Side chains at a minibinder interface with phosphoribosylglycinamide formyltransferase

The starting design is a 65-residue helical minibinder modeled against phosphoribosylglycinamide formyltransferase from an unclassified Prevotella. The structures are computed, not measured, so every effect on binding described here is a prediction.

Target sequence: MTNIAILASGNGTNAEHIARTFEGSREINVAIAVSNRADAGVIGRMNRLGISVEHVPDNVWRENPGEIVGLLRRHKVDLIVLAGFLKYIDPVIIDAFPKRILNIHPSLLPAYGGPGMYGARVHRAVVEAGEKLSGVTVHFVSAEVDGGDIILQKSVELVPGETAKSLEAKIHPLEYEIYPEAIARVARSL

Starting design: PQYKTAKEYVMAAEALFRYAYEEGGEENDAEFDRTLREFYERAKKDPDATPKDLRIAKHYAYDPY

Computed backbone of the complex, before any changes:
Amino acid sequence: MTNIAILASGNGTNAEHIARTFEGSREINVAIAVSNRADAGVIGRMNRLGISVEHVPDNVWRENPGEIVGLLRRHKVDLIVLAGFLKYIDPVIIDAFPKRILNIHPSLLPAYGGPGMYGARVHRAVVEAGEKLSGVTVHFVSAEVDGGDIILQKSVELVPGETAKSLEAKIHPLEYEIYPEAIARVARSL
Amino acid sequence: PQYKTAKEYVMAAEALFRYAYEEGGEENDAEFDRTLREFYERAKKDPDATPKDLRIAKHYAYDPY
Repeated sequence: MTNIAILASGNGTNAEHIARTFEGSREINVAIAVSNRADAGVIGRMNRLGISVEHVPDNVWRENPGEIVGLLRRHKVDLIVLAGFLKYIDPVIIDAFPKRILNIHPSLLPAYGGPGMYGARVHRAVVEAGEKLSGVTVHFVSAEVDGGDIILQKSVELVPGETAKSLEAKIHPLEYEIYPEAIARVARSL
Repeated sequence: PQYKTAKEYVMAAEALFRYAYEEGGEENDAEFDRTLREFYERAKKDPDATPKDLRIAKHYAYDPY
């Protein structure tokens, strides 16, 4: 049994999908969800699913990252899953969970990664460049700038007249497909 | 807004990044990017800035994931 923590700052749609996918799993347990925002929709979603959820305020993430490590270890967390989490992940956390922090990015990394490439901006950039393909990448988080290995990646074709909004709508189901698969793959390799 | 300390610029960068992530648009993206970089430059000018404060400000300016 692999215990995962899901970290989220917002509505928590990926977090909920991951949790529902692993309901009754003998391999993956969602031990805890953590948000830096007391008003994040993910809190309500996790409560409705009966999953432990905690609000840990922004100042703790900045000033006392060791407390985050302590919380996660008390829940016996093996993997950290970032699902729309917007706070800086301190090296203290990364060093405590080496090769055990996963992130999802809505492009075919290394393309459309890096400064400024987050959220809907990724889709706008892809469409504006006239790309034929986009996709989703799940990768490890590391302290090094380009050190996070790709775990799993899947593409989608753009159609004539594709907009950033229509591309985003195609990407969401792909995220739902690929993230649980990537989590399960990493869990089996531990 | 004008701030005085690196910690204040870090907190401003966190708030701006969240706003840009949630509300960003093509007409505002460059201004958000420039402002996040400016916050980092101003944080570097605080003689009491810690290495941690500067790492965080740099993260939001250049590598916000």

The binder's first helix lays Phe17 and Tyr21 against target Leu86 and Tyr118, while its Met11 and Glu14 meet target Arg62. Asp29 and Asp33, in the second helix, form salt bridges with target Arg121. From the third, Ile56 and His59 rest against target Tyr88, and Lys52 and Tyr60 hydrogen bond to the target's backbone. Each variant is compared with the parent sequence, meaning the best design up to that point.

The variant with Y21V and Y62W ranks about the same as the starting design. Valine at binder position 21 still meets target Leu86 and Tyr118 but no longer reaches Gly119. Tryptophan at binder position 62, in the third helix, settles against target Pro115, which the tyrosine only grazed. A small loss and a small gain may cancel, or neither may matter. The parent sequence is unchanged.

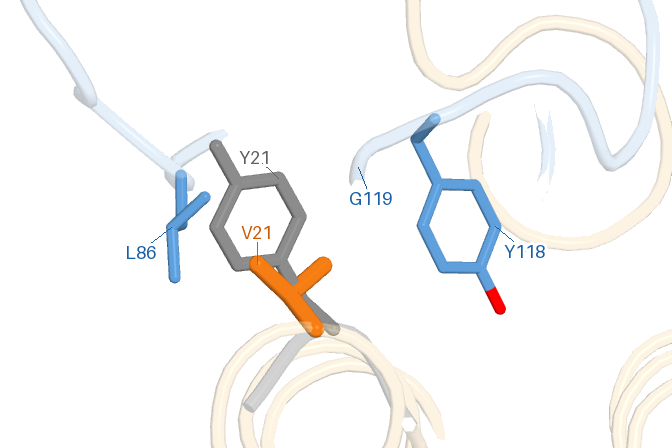
Y21V beside target Leu86, Tyr118 and Gly119, with the old side chain gray, the new one orange and target residues blue. Here and below, any dashes link polar atoms that lie close in one sampled model; the text goes by what most predictions agree on, which may be fewer bonds.

F17M together with G24E ranks far worse, and the model cannot place the binder reliably. Methionine replaces a rigid ring that lay against target Leu86 and Tyr118, while glutamate replaces a loop glycine at the fringe of target Arg124. Losing either the ring or the glycine's backbone freedom could be responsible, but there are no dependable new contacts to consult.

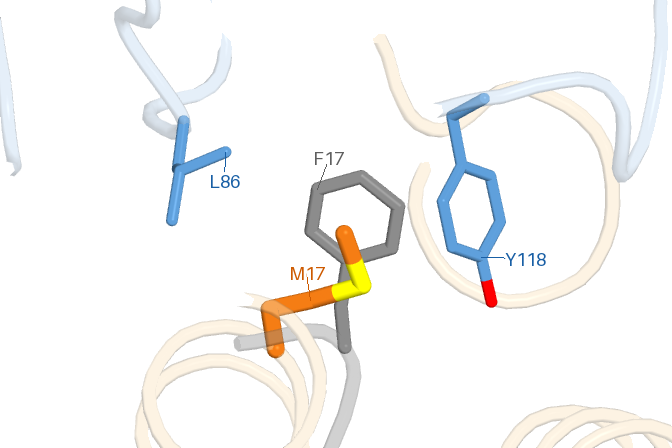
F17M with target Leu86 and Tyr118.

Combining F17K with Y21V ranks worse. The lysine keeps contact with target Tyr118 but gives up Leu86, the valine again falls short of Gly119, and binder Pro64 leaves Tyr118. Since Y21V was tolerated in another pairing, suspicion falls on the lysine, a charged and flexible substitute for a ring on a hydrophobic surface.

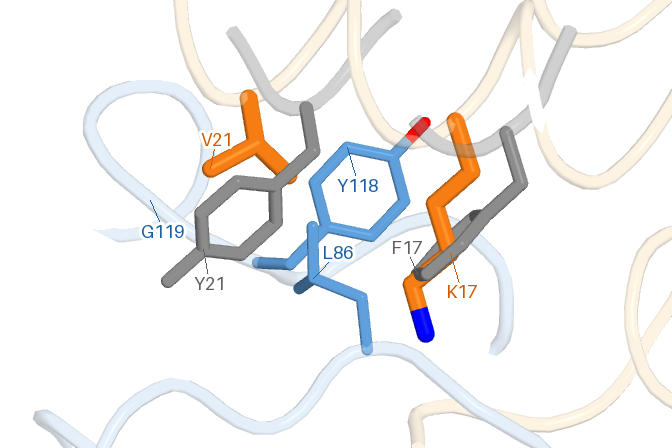
F17K and Y21V with target Leu86, Tyr118 and Gly119.

With M11E and Y65Q, the design ranks better. Binder Glu11 lies against target Arg62 as methionine did, and adds a salt bridge to it. At the binder's C-terminus, glutamine only brushes the region of target Asn103 and Tyr118, much as tyrosine did. The new charge pair is the more evident explanation, although neither substitution is tested alone. Both enter the parent sequence.

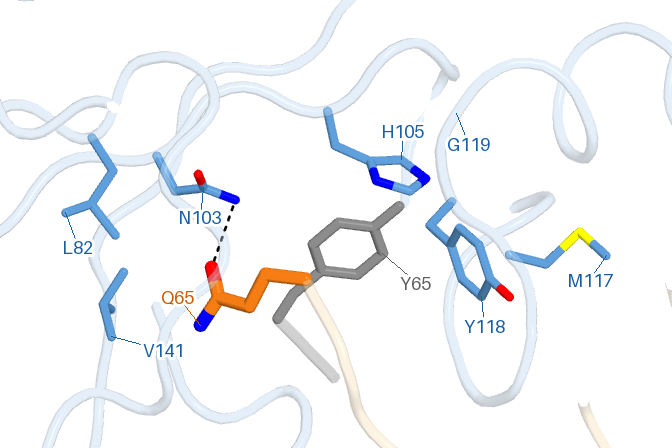
Y65Q near target Leu82, Asn103, His105, Met117 and Tyr118.

E14W and R18Y leave the ranking essentially level. Binder Glu14 had salt bridges to target Arg62 and Lys87 but sat near the like charge of Asp58. Tryptophan trades these for a hydrogen bond to Asp58 and packing against Asp58, Leu86 and Lys87. Tyrosine at binder position 18 replaces a likely repulsion from target Arg37 with a hydrogen bond. These gains may be offset by the lost salt bridges and by binder Tyr60 losing its bond to the Leu86 backbone. Neither substitution is kept.

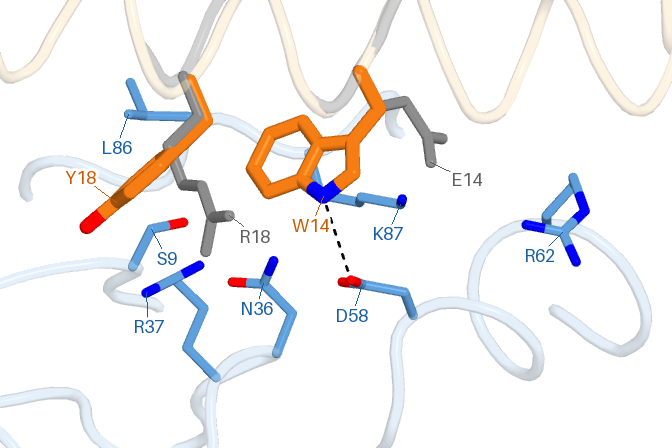
E14W and R18Y among target Arg37, Asp58, Arg62, Leu86 and Lys87.

The pair R18H and D33R ranks far worse. Histidine, like tyrosine before it, hydrogen bonds to target Arg37 and stays against Leu86. Arginine at binder position 33, however, gives up the salt bridge to target Arg121 and lies against Gly116, while binder Pro64 loses target Tyr118. Reversing a charge beside Arg121 is the likelier cost, and a new salt bridge from binder Glu26 to target Arg124 does not rescue the variant.

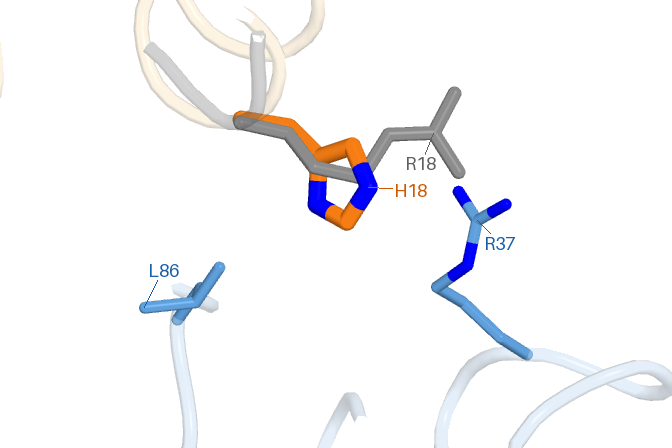
R18H with target Arg37 and Leu86.

A variant carrying R18E and Y60M ranks worse. Binder Glu18 gains a salt bridge to target Lys87 but comes near the negative Asp58. Binder Tyr60 had leaned against target Tyr88 and hydrogen bonded to the backbone of Leu86 and Tyr88, whereas methionine makes no lasting contact. It has neither the ring nor the hydroxyl, which plausibly accounts for part of the decline.

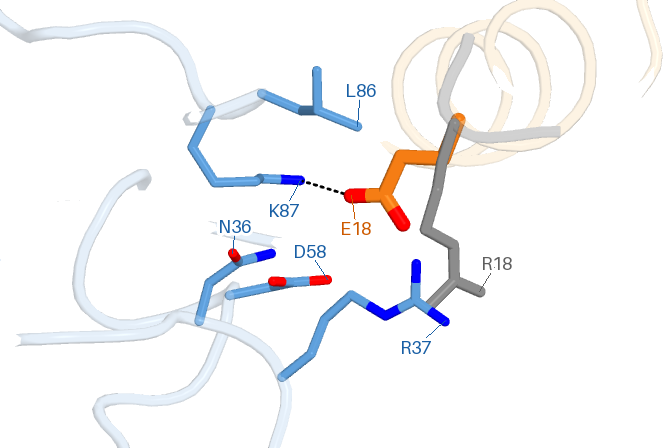
R18E with target Arg37, Asp58, Leu86 and Lys87.

E11D with K52Y ranks far worse. The shorter aspartate keeps the salt bridge to target Arg62 but loses the packing, and binder Glu14 stops packing there too. Tyrosine at binder position 52 retains the bond to the Arg62 backbone, lies against Arg62 and Asp90, and hydrogen bonds to Asp90. Glutamate's reach or lysine's charge may be missed, but the contacts do not explain so large a drop.

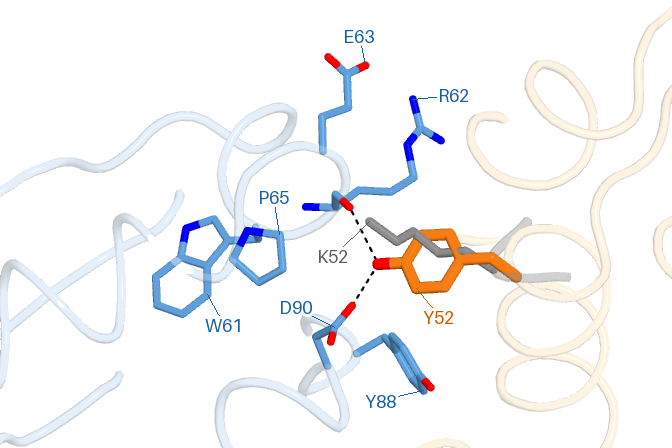
K52Y with target Arg62, Glu63, Tyr88 and Asp90.

When E14V is joined by D63H, the design ranks far worse. Valine touches target Asp58 but cannot form the salt bridges to Arg62 and Lys87. In the binder's tail, histidine meets target Gly116 and Tyr118, where aspartate had met Val145. The whole binder shifts, separating its Glu11 from Arg62 and its Tyr21 from Leu86. Tryptophan was tolerated at position 14, so losing the charge is probably not the whole cause; valine's small size, its low helix propensity or the histidine may contribute.

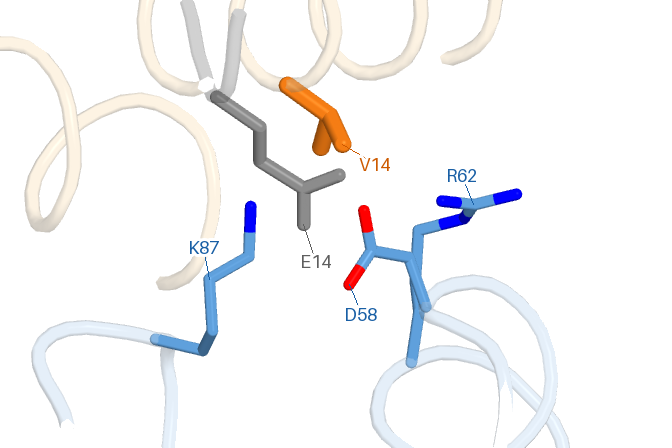
E14V with target Asp58, Arg62 and Lys87.

F17Y and G25D make no appreciable difference to the ranking. Tyrosine covers target Leu86 and Tyr118 just as phenylalanine did, and binder Glu14 now nestles against target Lys87. Aspartate in the binder's loop remains, like the glycine, at the margin of target Arg124. Position 17 appears to have room for a hydroxyl, but the parent sequence stays as it is.

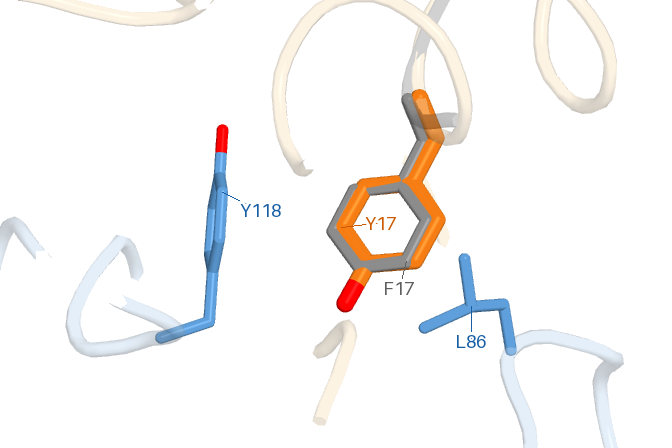
F17Y with target Leu86 and Tyr118.

The Y21D and K52E variant ranks far worse, with no trustworthy binding arrangement. Aspartate puts a charge where binder Tyr21 covered target Leu86, Tyr118 and Gly119. Glutamate replaces a lysine that donated a hydrogen bond to the target's Arg62 backbone, close to the acidic Glu63 and Asp90. Either mismatch could plausibly unseat the binder.

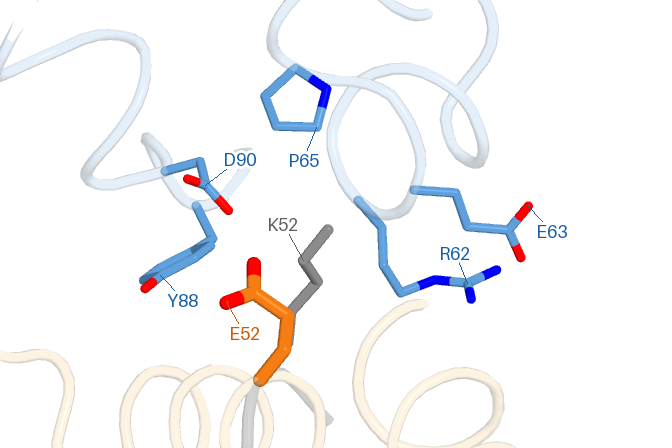
K52E with target Arg62, Glu63 and Asp90.

E26S with Y60N ranks far worse, and its position on the target is likewise uncertain. Serine replaces a binder glutamate that lay against target Arg124, though near the like charge of Glu128. Asparagine can form hydrogen bonds but is probably too short to reach the Leu86 and Tyr88 backbone as binder Tyr60 does. This agrees with the methionine result, without isolating position 60.

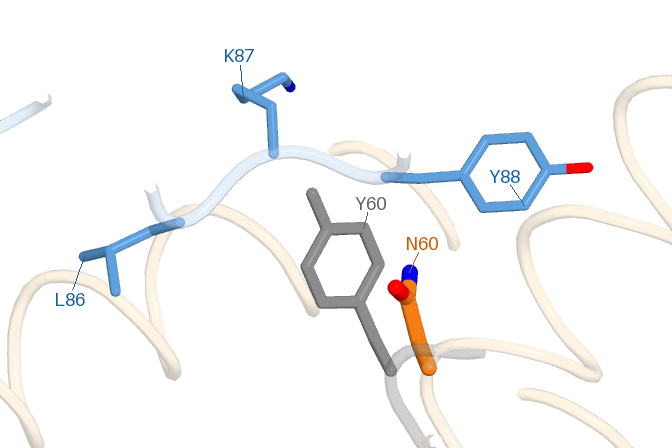
Y60N with target Leu86, Lys87 and Tyr88.

Pairing F17Y with K52R ranks better. Binder Tyr17 again covers target Leu86 and Tyr118, and binder Glu14 again settles against Lys87. Arginine at binder position 52 exchanges the hydrogen bond to the Arg62 backbone for a salt bridge with target Asp90, a good match for its long, positive side chain. Because F17Y brought no gain alongside G25D, the arginine is the likelier source, though the two may cooperate. Both join Glu11 and Gln65 in the parent sequence.

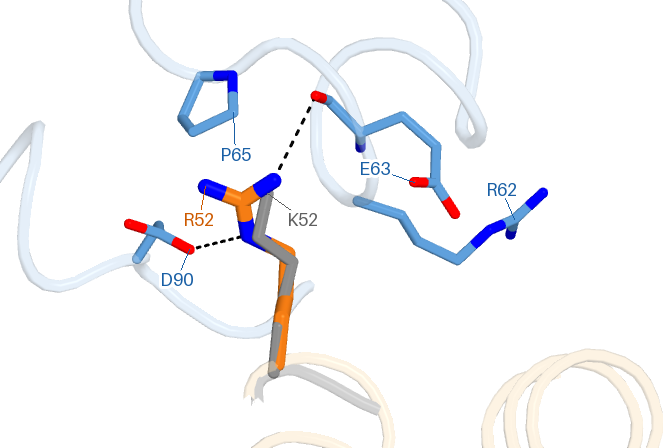
K52R with target Arg62, Glu63, Pro65 and Asp90.

Against this parent sequence, R18E with E26P ranks worse. Binder Glu18 forms salt bridges to target Arg37 and Lys87, but again approaches Asp58. Proline at binder position 26 only skims target Arg124, which glutamate had lain against, and it may alter the start of the second helix. Added salt bridges evidently do not guarantee a predicted gain.

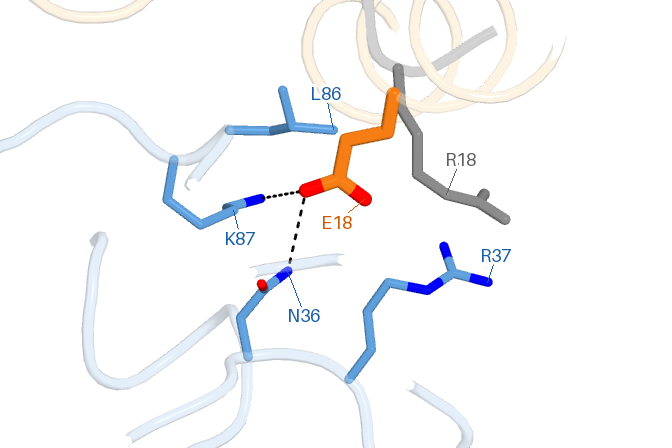
R18E with target Asn36, Arg37, Leu86 and Lys87.

Y17F combined with E26P ranks far worse. Phenylalanine still meets target Leu86 and Tyr118, but binder Glu14 loses its packing against Lys87, and the proline again makes only glancing contact with Arg124. Proline is common to this decline and the previous one, which makes it suspect. The steeper fall here hints that Tyr17 helps in this background, or that Glu18 softened the earlier loss.

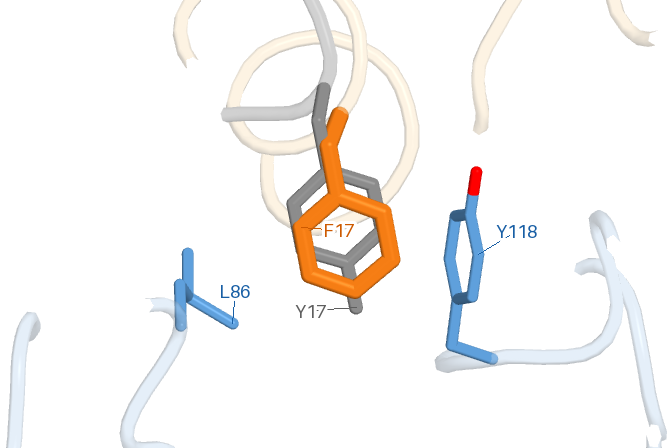
Y17F with target Leu86 and Tyr118.

A20K plus I56V ranks far worse. Binder Ala20 fitted against target Tyr118, whereas lysine loses that contact and brings its positive charge near Arg124. Valine at binder position 56 keeps target Tyr88 but no longer reaches Arg62. The binder shifts, and its Tyr17 and Arg18 both leave target Leu86. Repulsion, reduced packing or both could drive the movement.

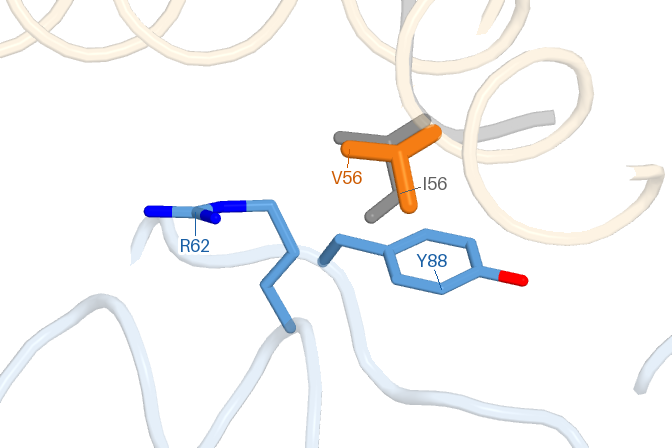
I56V with target Arg62 and Tyr88.

The best design overall carries M11E, F17Y, K52R and Y65Q. It ranks far better than the starting design, and its interface is predicted with confidence.

Final sequence: PQYKTAKEYVEAAEALYRYAYEEGGEENDAEFDRTLREFYERAKKDPDATPRDLRIAKHYAYDPQ

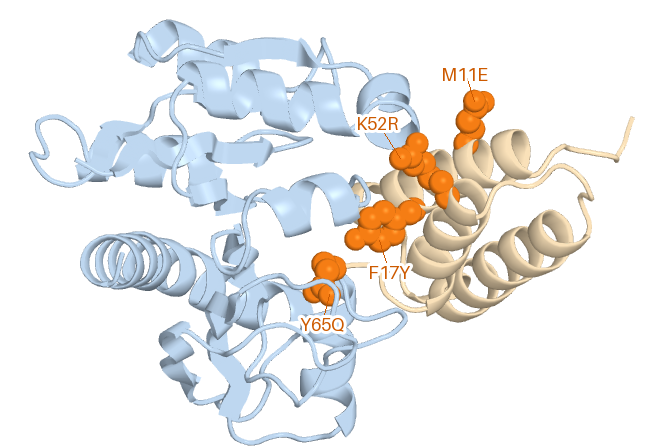
The final complex, with the target pale blue, the binder pale orange and side chains that differ from the start as orange spheres.

On this target, the predictions favor hydrophobic cover for Leu86 and Tyr118: an aromatic ring at binder position 17, alanine at 20, and tyrosine at 21, where valine can be tolerated. Around target Tyr88 they favor binder Ile56, which also reaches Arg62, and Tyr60, which bonds to the target's backbone. Charges around these patches should complement the target, with binder Glu11 and Glu14 facing Arg62, Asp29 and Asp33 facing Arg121, and Arg52 facing Asp90. Large aromatics at binder positions 14 and 18 are accepted together, without a gain.

The predictions disfavor charges at binder positions 17, 20 and 21, charge reversal at 33 or 52, proline at 26, and smaller side chains at 11, 14, 56 or 60. Because every variant changes two positions, each of these preferences is an inference from paired substitutions.